# Antibody Fv mutations against the anti-sigma F factor antagonist

The target was the anti-sigma F factor antagonist from Clostridia: MVTVKIKNDNLIIKVFGELDLVVAKEFRETVDKILMDKPVKNLILDLSQVSFIDSSGLGALLGRYKLVQQKGGKMSIFGANPQVFRILDLSGVRKIIPVFQTEDLELEKRRANQ

Starting Fv, numbered sequentially along each chain: VH: QVQLQESGAEVMKPGASVKISCKATGYSITKYDMEWVKQRPGHGLEWIGEIDARFDFEYYNEKFKGKATFTADTSSNTAYMQLSSLTSEDSAVYYCARFPNADGYWGQGTTLTVSS VL: DIELTQSPATLSVTPGDSVSLSCRASQSVGGNLHWYQQKSHESPRLLIKYAKMLESGIPSRFSGSGSGTDFTLSINSVETEDFGMYFCQQNYIQPITFGGGTKLEIK

Predicted complex (target, then binder):
């Protein structure tokens, strides 16, 4: 499942459970509709309640990175547990999408509140 | 065992400010967002907004911007809502809540009466 | 904002009857629709989360169905403790909104 928050021009998506085929579809459709309908350009993805990501989830993340980049915005990821973080690292996602750990929360809090 | 304990009932004059507390036990308020809800007879349940205490992000329903201000003290595991410039329209029961991601919980409610 | 419309506004039944309460969203909320019970002078109590998932400690006579825009709360064989108000809530996109409620009352 996903929940949506909007603060200034930031779209903040929190994901719960496994980011698999079903959740990836919900995530993709949610982000795409809001980027079309609302004056937001940045995507902040909270994975703190995600236990696992499969290839469908990784594809959805990368696809949304491209969409956000096309709008001139930025995408970032927070809160990945060690297993999810390793998946993001091994898949190469961390090479293109910034992934922040819990210790970096103060810095990202300032950025999101701009 | 999760519990949300709100501060006691308040009787206030128009123009004053009030601060309602919500102390969480059984979990850290940095793990789940804290929601604030207003209930008046004839107006149902109205979402005021929420605070994400981990990121210190505050999200307000447009109807309550300028009326409500959220804060949190993570060391005491307590969230706060301040209501400013009180009018009779602010007389209501106010809830803090944790909405379903996992399980959902609600405080017992704080009755606010604003009268001259 | 996503408007949630509950019907009927009032439902009068005899204990033992089975009932269905409707919640309609003005636009899709996927499965992010929740059901609450509220009795007089009490806080709302979560019954069903994510349209269909029974909350811990809630009797199995409660069930939920639907997705997108049309949702139903069902109570199989209403008991005397079930009378009160029932609200739906969407938590899909802010502002988070509630339905106006259905009052379940004794006939």

All structures were predicted, and each mutation's effect came from comparing computed interfaces, not from measurement.

1. Light-chain K52S lowered predicted affinity. Lys52, in CDR-L2, had made no consistent contact with the target, and the serine mutant could not be placed reliably. The contacts did not explain the loss, and the starting Fv remained the working design.

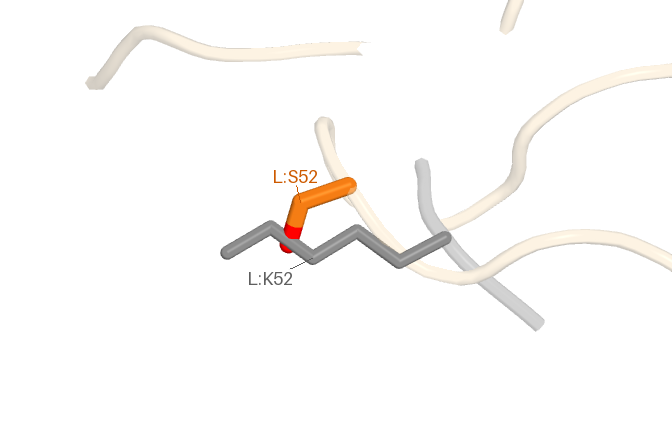
Light-chain K52S, with the old side chain gray and the new one orange; target residues, blue in close-ups, are too distant to appear here. Each close-up shows one of several predicted models, with close polar atoms joined by dashes; the description keeps to bonds found in a majority of the models.

2. Light-chain Q94K came out behind in the prediction and was dropped. Gln94 of CDR-L3 had rested against target Lys5, whereas the mutant's binding mode was uncertain. A lysine here would put two positive charges side by side, so repulsion was a plausible cause.

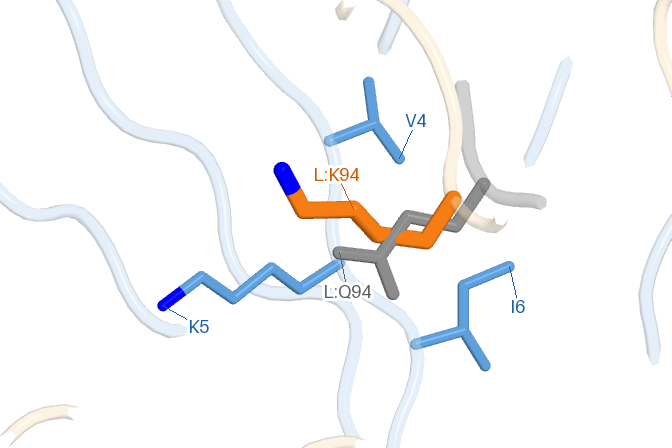
Light-chain Q94K with target Val4, Lys5 and Ile6.

3. Heavy-chain Y59M was expected to give a weaker binder, so tyrosine stayed. This CDR-H2 residue had lain against target Lys5, Ile6 and Ile12, and no dependable complex emerged with methionine. A flexible side chain may have covered this strand surface less well than a flat ring.

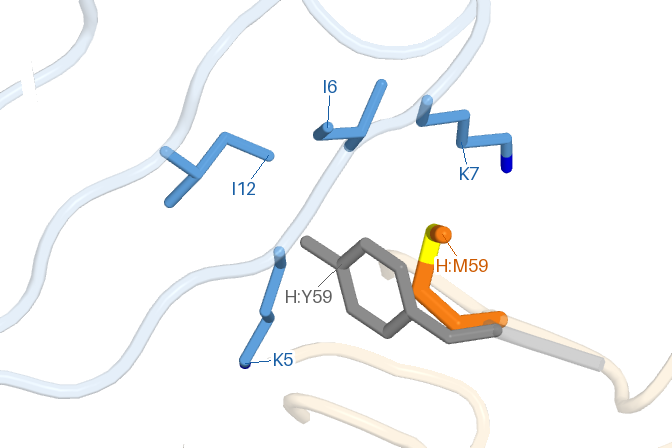
Heavy-chain Y59M with target Lys5, Ile6, Lys7 and Ile12.

4. Light-chain Y92K raised predicted affinity and entered the working design. In CDR-L3, Tyr92 had made a backbone-to-backbone hydrogen bond with target Val4 and had both touched and hydrogen-bonded to Thr30. Lysine kept the Val4 bond and traded the Thr30 contacts for a salt bridge with target Glu26 and a hydrogen bond to the Val2 backbone. The Fv shifted, letting light-chain Gln94 also pair its backbone with target Val4. Heavy-chain Asp52 and Arg54 lost their salt bridges to target Lys5 and Asp46, respectively, and heavy-chain Phe55 left target Phe78. The new charge pair and backbone bonds apparently outweighed those losses.

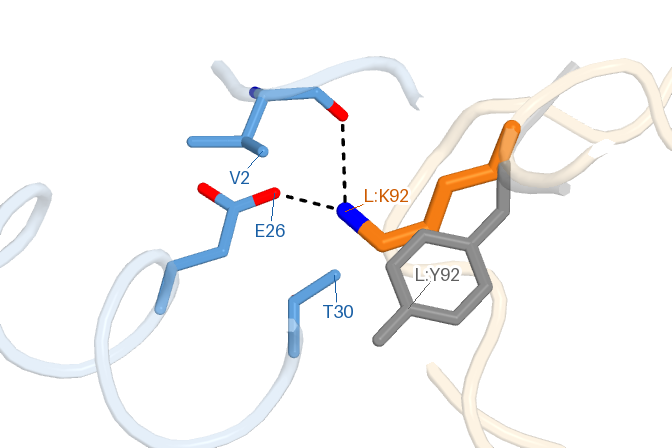
Light-chain Y92K with target Val2, Glu26 and Thr30.

5. With heavy-chain Y59E, predicted affinity was far lower, and the mutation was discarded. In the shifted complex, Tyr59 had contacted target Lys5, Lys7 and Ile12; the glutamate mutant had no well-defined placement. The loss suggested that the ring's broad surface mattered more here than a charge opposite to the lysines.

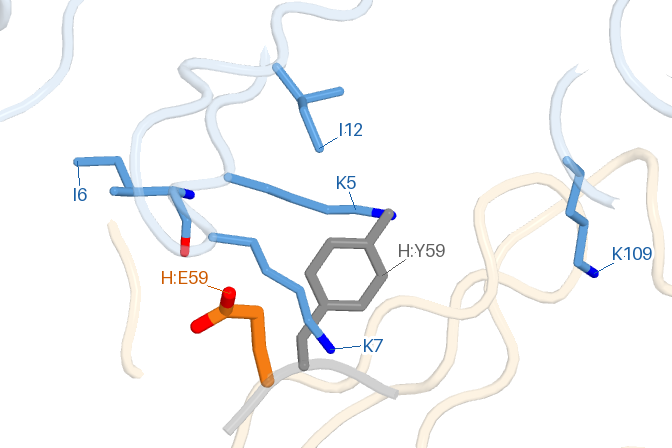
Heavy-chain Y59E with target Lys5, Lys7 and Ile12.

6. Heavy-chain D56L left predicted affinity about the same and was not kept. Asp56 in CDR-H2 had no stable partner in the working design, and leucine only grazed target Lys109. Neither side chain seemed to contribute much from the rim of the interface.

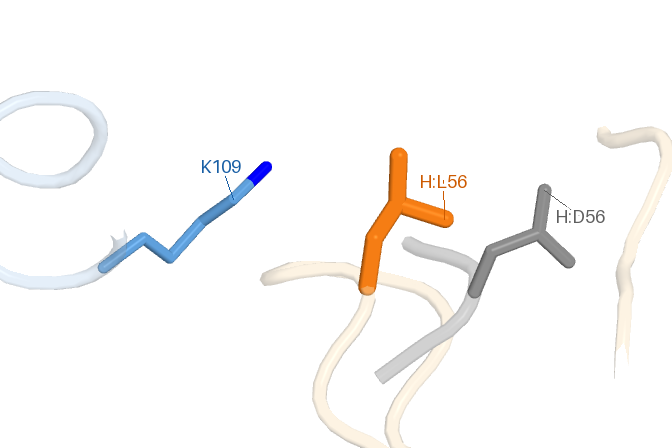
Heavy-chain D56L with target Lys109.

7. Heavy-chain R54L fell far behind in the prediction, so arginine was retained. Arg54 in CDR-H2 had by now only brushed target Glu106, yet the leucine mutant could not be positioned with confidence. So faint a contact did not account for the loss, though longer-range attraction or loop shape may have mattered.

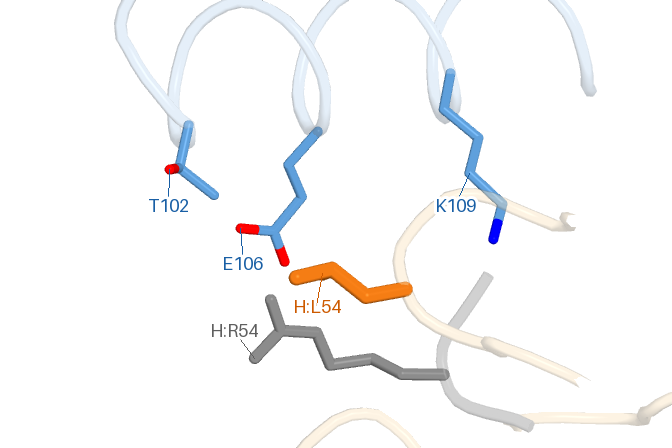
Heavy-chain R54L with target Thr102, Glu106 and Lys109.

8. The heavy-chain D33P mutant was expected to be a much weaker binder and was set aside. Asp33 in CDR-H1 had formed a salt bridge with target Lys5, and the mutant gave no trustworthy complex. Proline removes the charge and constrains the backbone, and either could have been responsible.

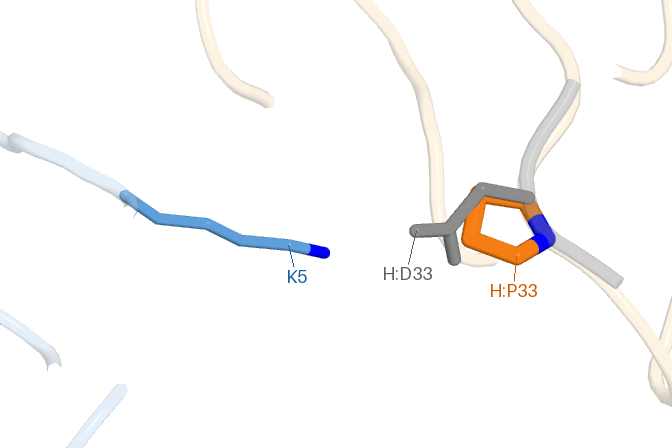
Heavy-chain D33P, laid onto the earlier design's pose, with target Lys5.

9. Predicted affinity was lower with heavy-chain Y59W, which was not adopted. Tyrosine's contacts with target Lys5, Lys7 and Ile12 gave way to an uncertain binding mode. Together with the methionine and glutamate results, this suggested that the site suited tyrosine's particular size and shape, and that aromatic character alone was insufficient.

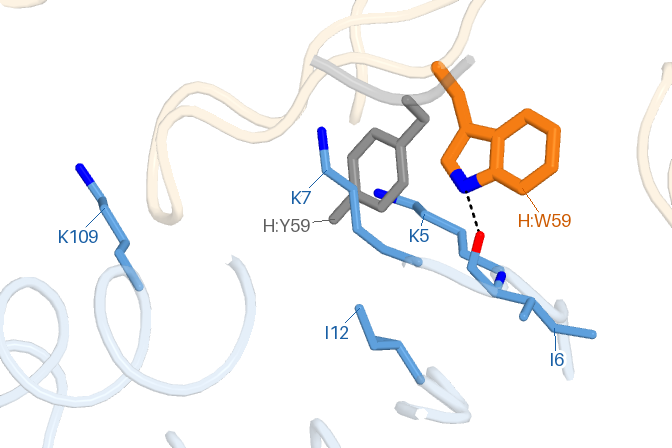
Heavy-chain Y59W with target Lys5, Lys7 and Ile12.

10. Heavy-chain F57E came out ahead in the prediction and was carried forward. Both residues at this CDR-H2 position leaned on target Lys109, and light-chain Asn32 gained a contact with target Met1. Glutamate probably suited the positive surroundings of target Lys7 and Lys109, although it made no salt bridge at this stage.

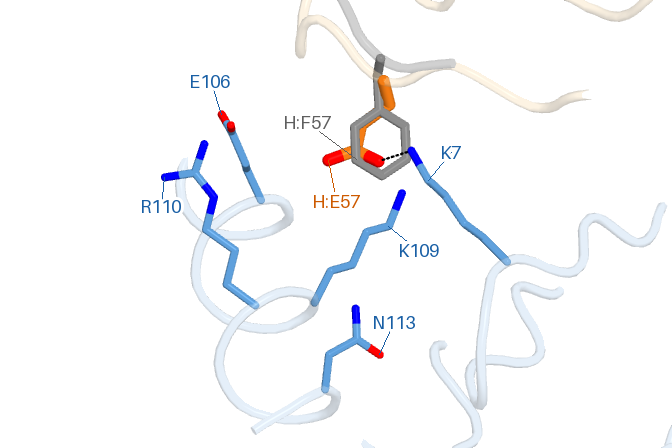
Heavy-chain F57E with target Lys7, Glu106, Lys109, Arg110 and Asn113.

11. Heavy-chain F55N + heavy-chain N101E + light-chain G30Y gave much higher predicted affinity, and all three joined the working design. In CDR-H2, Phe55 had touched target Thr102, whereas Asn55 hydrogen-bonded through its backbone to target Lys109. In CDR-H3, Glu101 settled against target Phe16, which Asn101 had only skimmed. In CDR-L1, Gly30 had lacked a lasting contact, while Tyr30 lay against target Glu26 and hydrogen-bonded to Glu29. Light-chain Lys92 also gained a hydrogen bond to target Thr30. Wider coverage of that helix may have helped, but no mutation was tested alone.

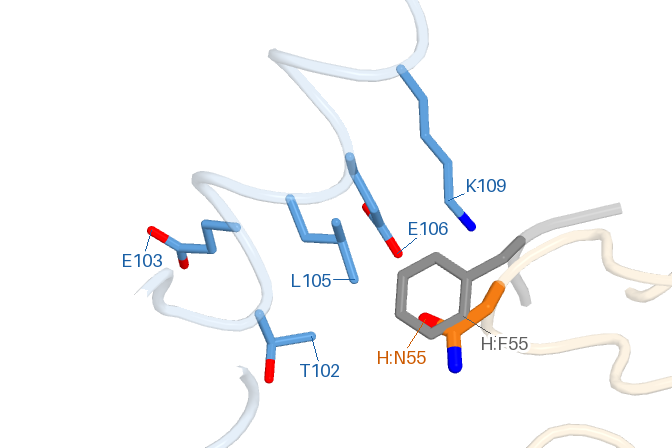
Heavy-chain F55N with target Thr102, Leu105, Glu106 and Lys109.

12. Heavy-chain E57D + heavy-chain Y59Q + light-chain I93L came out far behind in the prediction, and none was kept. Glu57 had by now formed salt bridges with target Lys7 and Lys109; the shorter aspartate preserved both but no longer nestled against Lys109. Gln59 made only glancing contact with target Lys5, Ile6 and Lys7, where tyrosine had rested on both lysines. In CDR-L3, Leu93 contacted target Val4 as isoleucine had. Heavy-chain Glu58 also lost its backbone hydrogen bond to target Lys7. A looser CDR-H2 fit was a likely cause, though the mutations' effects could not be separated.

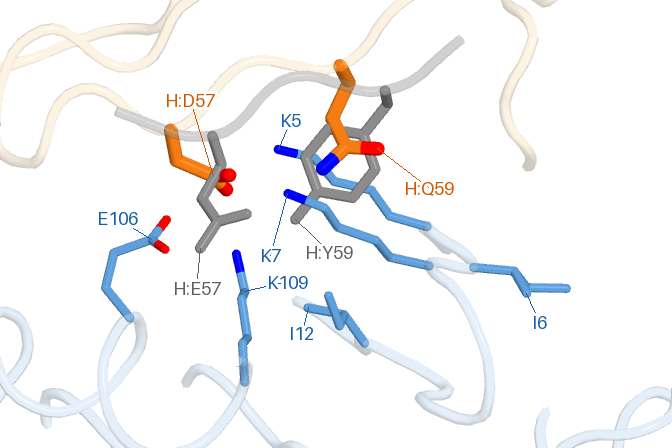
Heavy-chain E57D + Y59Q with target Lys5, Ile6, Lys7 and Lys109.

13. Heavy-chain N55R + light-chain N32Y + light-chain I93R was expected to bind far more weakly, leaving the working design unchanged. Previously, Asn55 had bonded to target Lys109, Asn32 in CDR-L1 had lightly touched target Met1 and Thr3, and Ile93 had sat against target Val4. The mutant's contacts could not be modelled reliably. Two extra arginines near a lysine-rich surface, or the added bulk, might have been responsible, but no single mutation could be blamed.

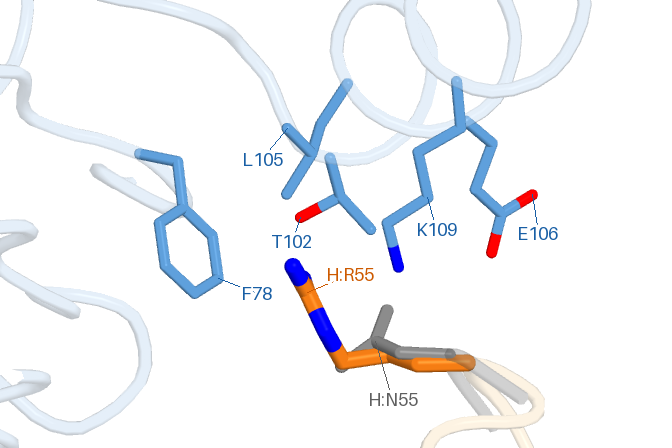
Heavy-chain N55R, laid onto the earlier design's pose, with target Phe78, Thr102, Leu105, Glu106 and Lys109.

14. Light-chain G31K finished roughly level in the prediction and was not carried forward. Neither residue at this CDR-L1 position engaged the target consistently. Light-chain Lys92 picked up packing against target Val2, without evident benefit.

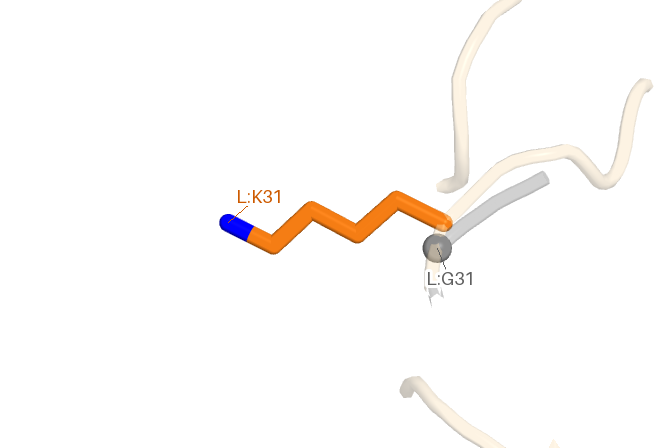
Light-chain G31K, with no target residue near enough to be drawn.

15. For heavy-chain N55E + light-chain K92N + light-chain I93V, predicted affinity was much lower, and the mutant was dropped. The Fv sat differently on the target, and Glu55 had no regular contact to replace the bond to target Lys109. Asn92 gave up lysine's interactions with target Val2, Val4, Glu26 and Thr30, pairing instead with the Ile6 backbone. Val93 just reached target Ile6, whereas isoleucine had contacted Val4. Losing the Lys92 network may have let CDR-L3 slip along the strand, though the other mutations could have contributed.

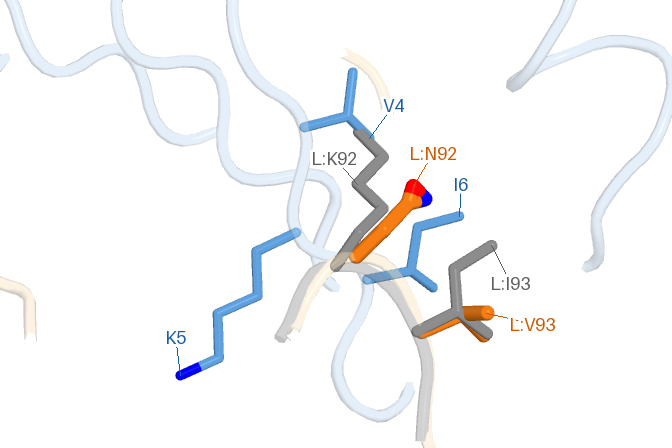
Light-chain K92N + I93V, with the old binder laid onto the new pose, beside target Val4, Lys5 and Ile6.

The best design overall was mutant 11, carrying heavy-chain F55N + F57E + N101E and light-chain G30Y + Y92K. Its predicted affinity was far higher than that of the starting Fv, and its interface was modelled with confidence.

Final sequence: VH: QVQLQESGAEVMKPGASVKISCKATGYSITKYDMEWVKQRPGHGLEWIGEIDARNDEEYYNEKFKGKATFTADTSSNTAYMQLSSLTSEDSAVYYCARFPEADGYWGQGTTLTVSS VL: DIELTQSPATLSVTPGDSVSLSCRASQSVYGNLHWYQQKSHESPRLLIKYAKMLESGIPSRFSGSGSGTDFTLSINSVETEDFGMYFCQQNKIQPITFGGGTKLEIK

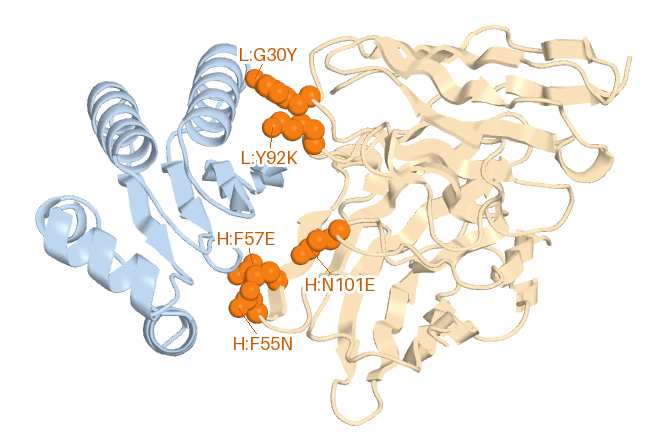
The whole final complex, with the target pale blue, the binder pale orange and side chains that differ from the start as orange spheres.

On the heavy chain, the predictions favored acidic side chains facing the target's lysines: Asp33 and Glu50 for Lys5, and Glu57 for Lys7 and Lys109. Position 59 did best as tyrosine lying across target Lys5 and Lys7. Backbone hydrogen bonds from heavy-chain Asn55 and Glu58, and Glu101 against target Phe16, completed this side.

On the light chain, they favored backbone pairing of positions 92 and 94 with target Val4, and a long, positive side chain at 92 reaching target Glu26. The best design also had hydrophobic Ile93 on target Val4, neutral Gln94 beside target Lys5, Tyr50 on target Met1 and Tyr30 against the helix bearing target Glu26 and Glu29.

The predictions disfavored replacing heavy-chain Tyr59, putting proline at heavy-chain 33 or adding positive charge beside target Lys5. Sparse contact did not make a residue safe to change, since heavy-chain R54L and light-chain K52S both lowered predicted affinity.